The target is acylphosphatase from an Acidobacteriota bacterium.

Target sequence: MVARRFLITGQVQEVGYRFFVLRAAARHQVLGTVTNHPDGSVEVIAEGDRQAMADFKNDLATGPMMAEVTDIDETDIPVTGLFRDFRVDH

Starting nanobody, numbered sequentially along the chain: QVQLVESGGGLVQAGGSLRLSCAASGRTSSTLMMGWFRQAPGKERESVAAIFWRSGSAHYADSVKGRFTISRDNSKNTVYLQMNSLKPEDTAVYYCAAVDIGRRKSAPALVYWGQGTQVTVSS

Backbone model:
């Protein structure tokens, strides 16, 4: 079990990115949240298996057709074990 | 550096309530989240609740959901844990923790811990 914070920049809001992230999290059995930031970036907090996290990150870098991901800042964070699903935070 | 000071612990009868406070000083604007952990004698430390600093979104362990509420004071660098309907099983040392994201890209987060406050629930 590992935990990561991803800060995704580029053309990533209003292009279906957060819904794409929800589907990717379900596919890889990753728990956590995704949130739009006011500056146009997207923040993802994720907990899951180490290999699942690597695969999930690859999906985040791809994004949906209309998105353009220019950078992902990845930070190791402590595992909390408090997430029961993956959802959009506002 | 961040310094965390817990308060509000004590002895209470089962069914009672306590409110824990965690005051943060020296905090930077890079705080990702703050939370509460607890450790009973002879047991592993466990997560109790966490709140994300930007969104205010709160998350709880199953064992406390519906009884405990984590919150923060927007005008202070303080988080609270309101503990209602306390049970003897809630007896533990409660620790506040803060997770800061450093300004350097890809660096690991920094974790700060308080000294802990004892909560004892008598039957």
């Amino acid at each position: 079990m590992v935990a990561r914070r991803f800060l995704i920049t580029g053309q990533v809001q209003e292009v279906g990115y957060r819904f794409f992230v929800l589907r990717a999290a379900a596919r890889h059995q990753v728990l956590g949240t995704v949130t739009n930031h006011p500056d146009g970036s997207v923040e993802v907090i994720a907990e899951g298996d180490r290999q699942a996290m690597a695969d999930f990150k690859n999906d985040l870098a791809t994004g949906p057709m209309m998105a353009e991901v220019t950078d992902i800042d990845e930070t190791d964070i402590p595992v909390t074990g408090l997430f029961r699903d993956f959802r959009v935070d506002h | 550096q961040v310094q965390l000071v817990e308060s509000g612990g004590g002895l209470v009868q089962a069914g009672g309530s306590l409110r824990l406070s965690c005051a943060a000083s020296g905090r930077t604007s890079s705080t990702l989240m703050m939370g509460w952990f607890r450790q009973a004698p002879g047991k592993e430390r466990e997560s109790v609740a966490a709140i994300f600093w930007r969104s205010g979104s709160a998350h709880y362990a199953d064992s406390v959901k519906g009884r405990f509420t984590i919150s923060r004071d927007n005008s202070k660098n303080t988080v609270y844990l309101q503990m209602n309907s306390l049970k003897p099983e809630d007896t533990a040392v409660y620790y506040c923790a803060a997770v800061d994201i450093g300004r350097r890209k890809s660096a690991p987060a920094l974790v700060y811990w308080g000294q802990g406050t004892q909560v004892t629930v008598s039957s």

All structures and binding effects here are computed, not measured, and may be mistaken.

Problem. The starting nanobody is the baseline until a variant outperforms it. Its R54 (CDR2) hydrogen-bonds to and lies against target H37, while A107 (CDR3) grazes target T75. Is predicted binding gained or reduced with R54->T + A107->N?

Solution. Neither; it is about unchanged, so the baseline stays. T54 keeps the packing without the hydrogen bond. N107 bonds to target D76's backbone and binder H59 to target R87, but CDR3 loses links to target D71 and D73. Gains and losses probably cancel.

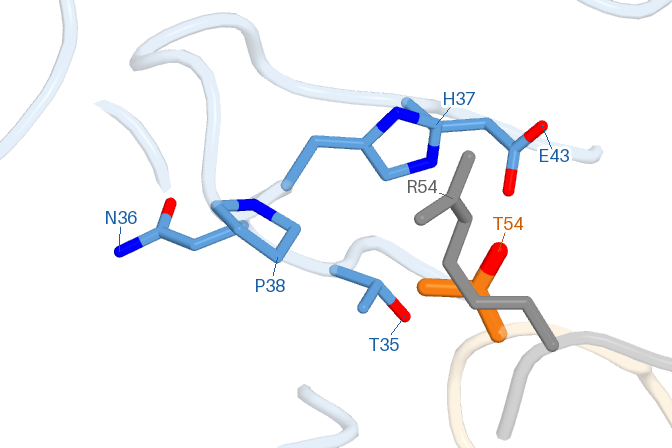
R54->T near target H37 and E43, with old side chains gray, new ones orange and target residues blue. The close-ups each come from a single predicted structure, whose polar contacts are dashed; some don't hold up in repeat predictions, and the text doesn't count them.

Problem. Binder S57 (CDR2) hydrogen-bonds to target D89, and V99 (CDR3) rests on target P78. You are considering ordering S57->I + V99->S. Should it bind better or worse than the baseline?

Solution. Far worse, by prediction, with no reliable binding arrangement. Isoleucine cannot donate the side-chain hydrogen bond and serine offers proline little nonpolar surface; either could be responsible.

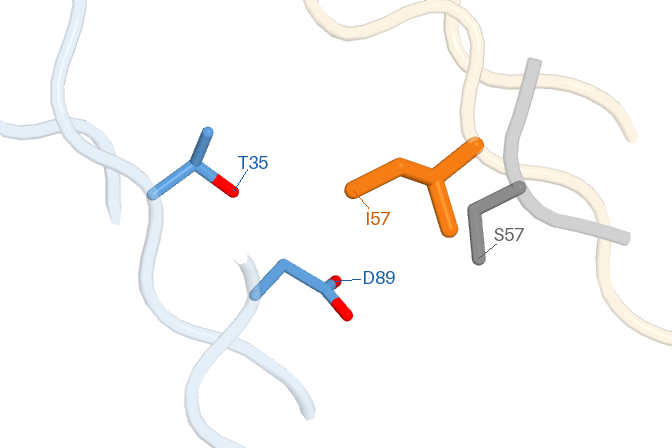
S57->I near target T35 and D89.

Problem. In CDR2, R54 bonds to target H37 and H59 covers target L82 and F83. Does R54->T + H59->T enhance predicted binding?

Solution. No, it reduces it. T54 again only packs against H37, and T59 reaches L82 but not F83. Since R54->T was tolerated alongside A107->N, suspicion falls on the lost ring at 59, though neither swap is isolated.

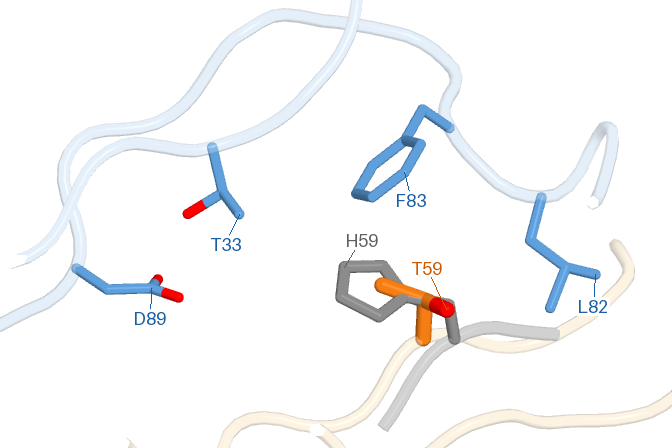
H59->T near target L82 and F83.

Problem. Binder L32 (CDR1) nestles against target R5, I45 and I77, and R54 holds target H37. Which better describes L32->F + R54->S: stronger than the baseline, or weaker?

Solution. A weaker binder is predicted. F32 keeps the same partners, S54 trades H37 for a hydrogen bond to target E43, and binder S106 releases target D73. Losing H37 or accommodating the bulkier ring may explain the drop.

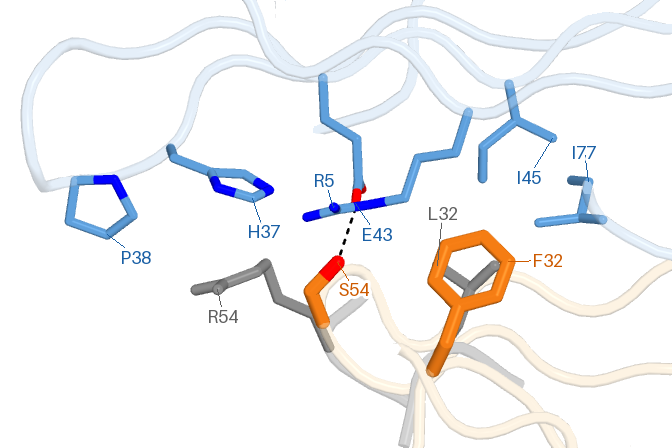
L32->F + R54->S near target R5, H37, E43, I45 and I77.

Problem. Binder H59 lies on target L82 and F83, and V111 (CDR3) on target P78. Is modelled binding gained or reduced with H59->E + V111->K?

Solution. Greatly reduced. Both keep their packing, and E59 even forms a salt bridge with target R87, but binder A109 loses its backbone bond to target D76. Charges against nonpolar surfaces may cost more in lost hydration than the bridge repays.

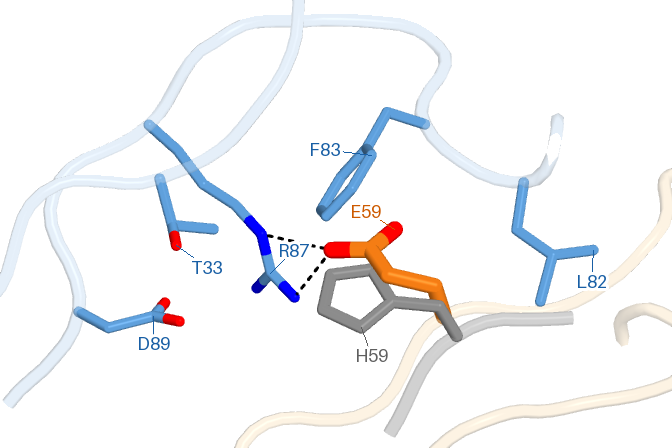
H59->E near target L82, F83 and R87.

Problem. In CDR3, the backbone of S106 bonds to target D73; A109 pairs backbones with target D76 and touches I77. Would S106->K + A109->P be expected to bind better or worse?

Solution. Much worse. K106 finds no lasting partner, and P109 merely leans on D76. Proline lacks a backbone NH and restricts the chain, which probably disrupts pairing with this target strand.

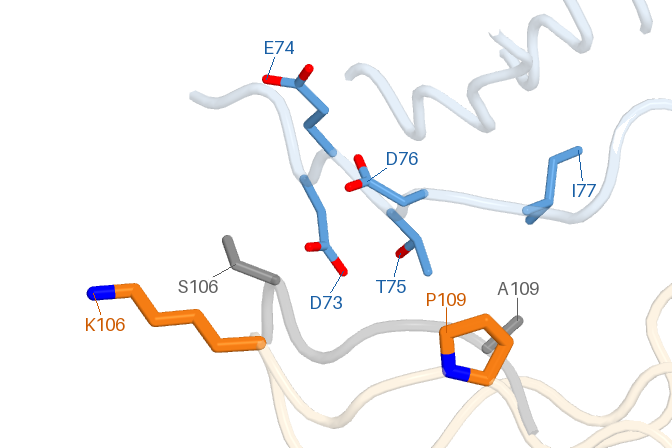
S106->K + A109->P along target D73 to I77.

Problem. In CDR3, I101 contacts target R5 and T75, while K105 forms a salt bridge with target D71 and lies against D73. Does I101->L + K105->R enhance predicted binding?

Solution. Yes, and this becomes the baseline. L101 keeps both partners, though binder L32 slips off R5. R105 retains lysine's contacts and adds a hydrogen bond to target I72's backbone. Arginine's broader hydrogen-bonding group plausibly suits this acidic strand, but leucine may contribute too.

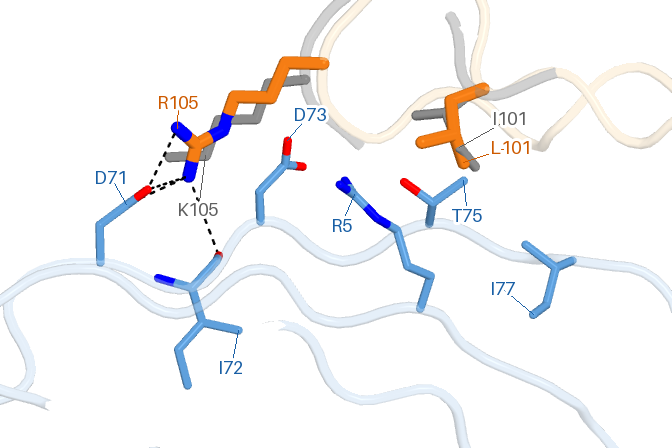
I101->L + K105->R near target R5, D71, I72, D73 and T75.

Problem. Binder A58 (CDR2) has no lasting target contact, and L101 sits against target R5 and T75. Is A58->H + L101->Q predicted to be stronger or weaker?

Solution. Far weaker. H58 remains unengaged, and Q101 exchanges its packing for a hydrogen bond to target D73. Binder L32 leaves target I45 and I77, and binder R54 approaches the like-charged target R5. A polar residue at 101 may unsettle the nonpolar center.

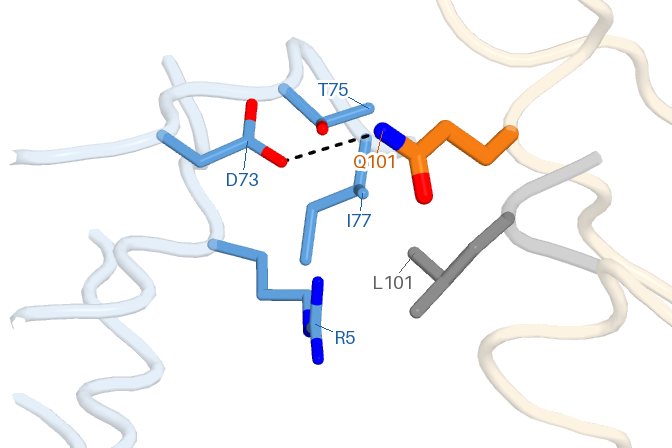
L101->Q near target R5, D73 and T75.

Problem. Binder M33 (CDR1) brushes target T80, and V111 meets target P78. Is computed binding gained or reduced with M33->R + V111->A?

Solution. Sharply reduced, and no dependable complex emerges. Arginine may be hard to accommodate here, or alanine may be too short to cover P78.

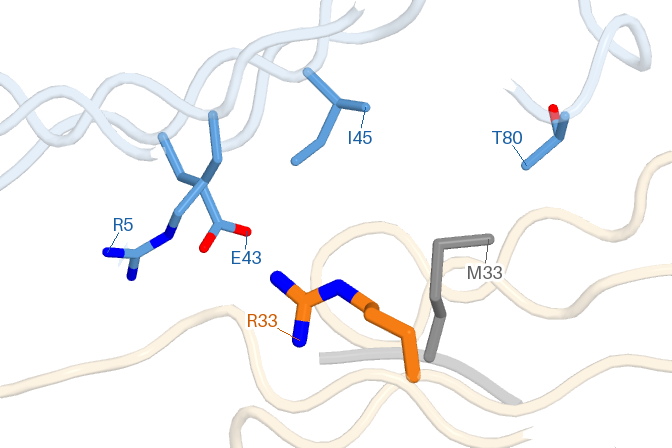
M33->R, laid onto the earlier design's pose, near target R5, E43, I45 and T80.

Problem. Binder F52 (CDR2) contacts target I45 and F83, and A109 pairs with target D76. If you order F52->T + A109->P, should you expect better or worse binding?

Solution. Worse. T52 keeps only I45, and P109 touches target T75 and I77 without the backbone bond. Despite gains elsewhere, binder L101 and R105 lose target T75 and I72, respectively. Proline again seems to disturb CDR3, though the smaller residue at 52 may also matter.

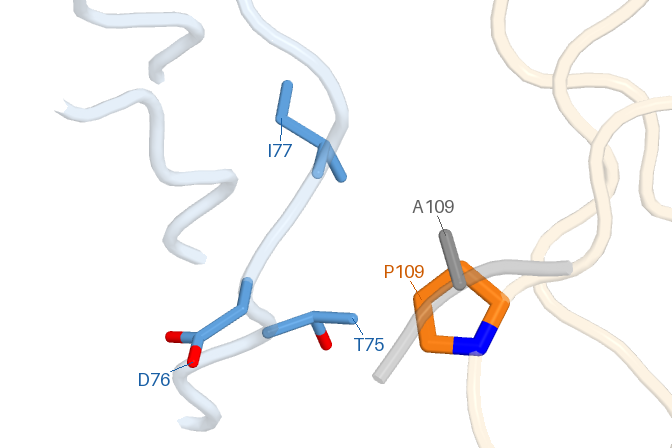
A109->P beside target T75, D76 and I77.

Problem. Binder L32 now touches target I45 and I77, and H59 covers target L82 and F83. Does L32->M + H59->Y enhance predicted binding?

Solution. No, it is essentially unaltered, and neither swap is kept. M32 adds target R5 and Y59 adds target T33. A flexible nonpolar chain and a ring apparently fill the old roles, with no net benefit from the extra contact.

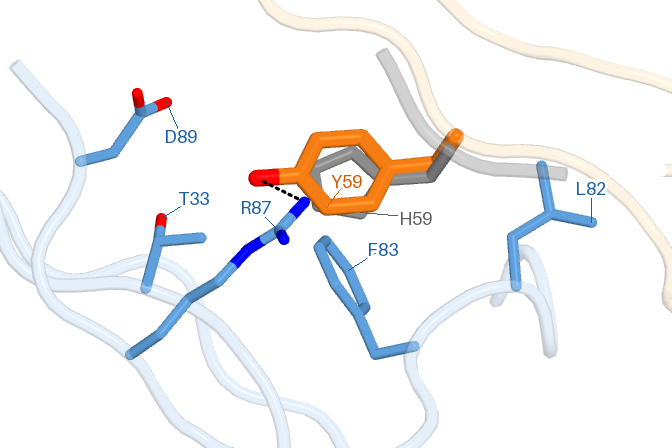
H59->Y near target T33, L82 and F83.

Problem. Binder S55 (CDR2) skims target D89, V99 meets target P78, and L101 meets target R5 and T75. Which describes S55->R + V99->K + L101->D in the prediction: stronger or weaker?

Solution. Much weaker, with no trustworthy docked position. Charging the nonpolar contacts at 99 and 101 is a likely cause, although R55 cannot be cleared.

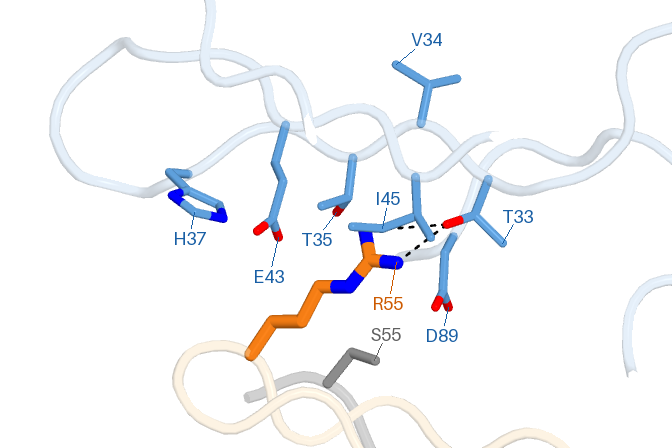
S55->R near target T35, E43 and D89.

Problem. Binder S55 lightly touches target D89, and R103 (CDR3) has no consistent partner. Is predicted binding gained or reduced with S55->T + R103->T?

Solution. Gained, and both swaps join the baseline. T55 only grazes target T35, D89 and H90, while T103 stays unengaged. The contacts do not explain the improvement.

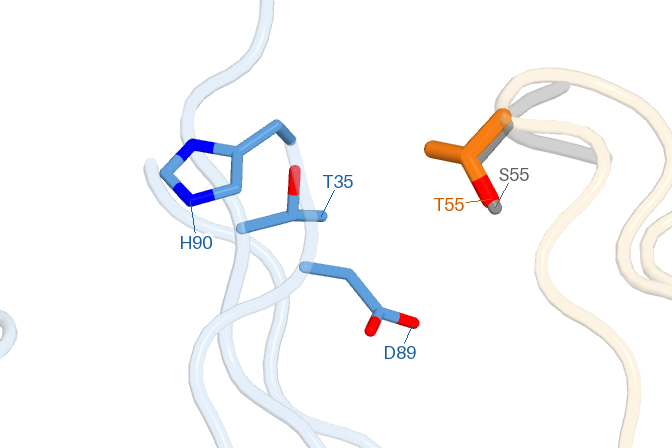
S55->T near target T35, D89 and H90.

Problem. Binder L32 lies against target I45 and I77, while V99 and V111 both contact target P78. Should L32->Y + V99->I + V111->S bind better or worse in the model?

Solution. Far worse. Y32 adds target R5 and I99 stays on P78, but S111 hardly reaches it. Binder R105 gains a salt bridge to target D73 while losing I72, and L101 leaves target T75. Poorer coverage of P78 or added bulk may displace CDR3.

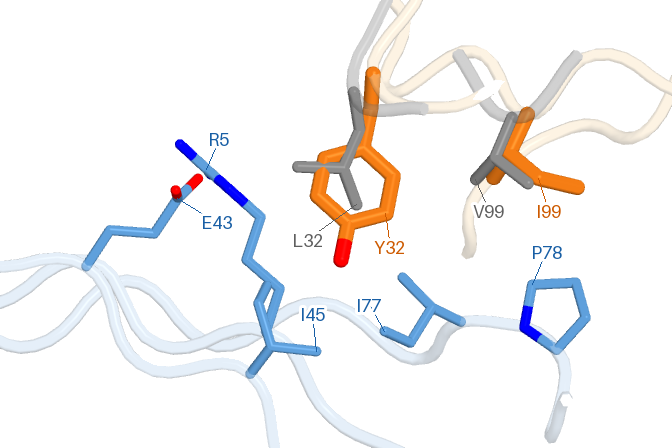
L32->Y + V99->I near target R5, I45, I77 and P78.

Problem. Binder A50 (CDR2) brushes target L82, R54 bonds to target H37, and L101 contacts target R5 and T75. Does A50->S + R54->K + L101->I enhance predicted binding?

Solution. No, it reduces it. S50 remains marginal, K54 loses H37, and I101 keeps only R5. Positive charge alone apparently does not secure H37, and leucine's shape may suit 101 better.

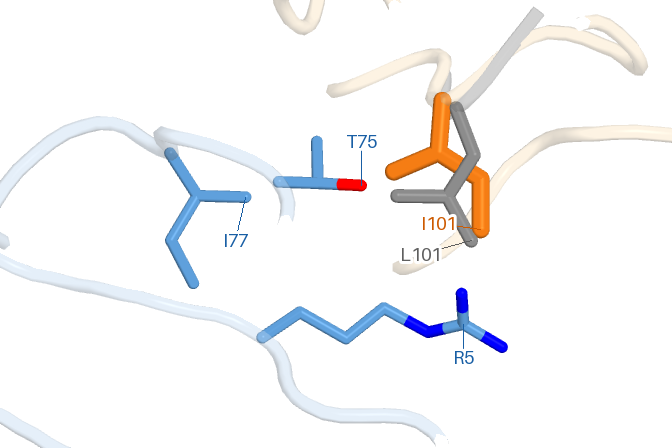
L101->I near target R5 and T75.

Problem. Binder V99 rests on target P78, and L101 spans target R5 and T75. Is V99->I + L101->F expected to be stronger or weaker?

Solution. Weaker. I99 keeps P78, but F101 loses T75, although binder F52 picks up target T33. Both swaps remain nonpolar, so size and shape probably matter here too.

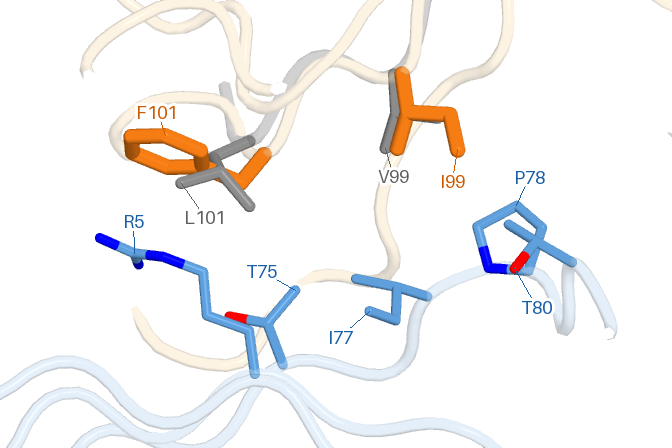
V99->I + L101->F near target R5, T75 and P78.

Problem. Binder F52 contacts target I45 and F83, S106 now just skims target D73 and E74, and V111 meets target P78. Is predicted binding gained or reduced with F52->L + S106->G + V111->M?

Solution. Gained, and all the swaps are kept. L52 contacts target T33 and I45, G106 stays peripheral, and M111 retains P78. Binder L32 regains target R5, T55 settles on target T35, and R105 adds a salt bridge to target D73. The binder may seat more snugly, but no single swap can be credited.

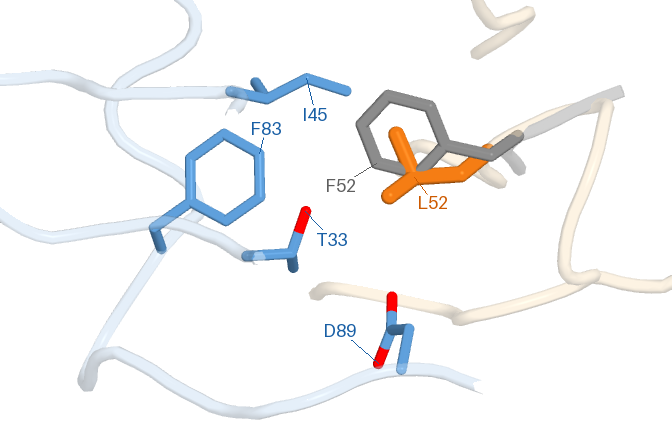
F52->L near target T33, I45 and F83.

This last variant is the best overall, with a confidently modelled interface and far better predicted binding than the start. It carries F52->L + S55->T + I101->L + R103->T + K105->R + S106->G + V111->M.

Final sequence: QVQLVESGGGLVQAGGSLRLSCAASGRTSSTLMMGWFRQAPGKERESVAAILWRTGSAHYADSVKGRFTISRDNSKNTVYLQMNSLKPEDTAVYYCAAVDLGTRRGAPALMYWGQGTQVTVSS

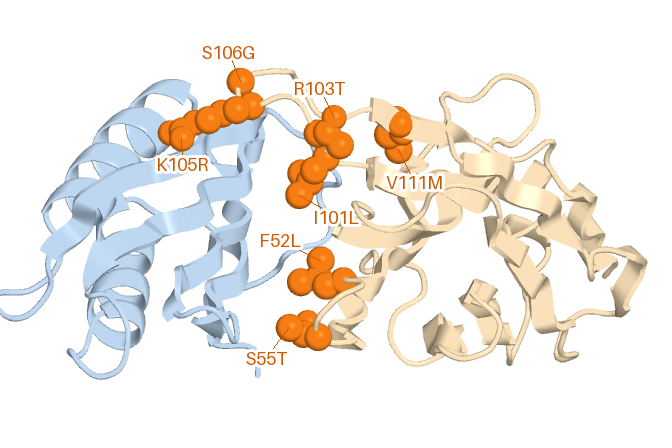
The final complex, with the target pale blue, the binder pale orange and changed side chains as orange spheres.

Since swaps always came together, preferences at single positions are inferences. The predictions favor nonpolar, non-aromatic side chains at the center: leucine or methionine at binder 32 against target R5, I45 and I77; leucine at 52 against target T33 and I45; leucine at 101 against target R5 and T75; and valine at 99 with methionine at 111 around target P78. Target L82 and F83 suit histidine or tyrosine at binder 59.

Around that center, they favor binder R105 against target D71, I72 and D73, and A109 pairing backbones with target D76. The best design also keeps binder R54 on target H37, T55 and S57 bonded to target D89, and framework S47 and D62 holding target T80 and R84, respectively.

They disfavor proline at binder 109, rings at 32 and 101, and charged or polar replacements at 99, 101 and 111. A new hydrogen bond or salt bridge seems a poor trade when it disturbs the packing or backbone pairing.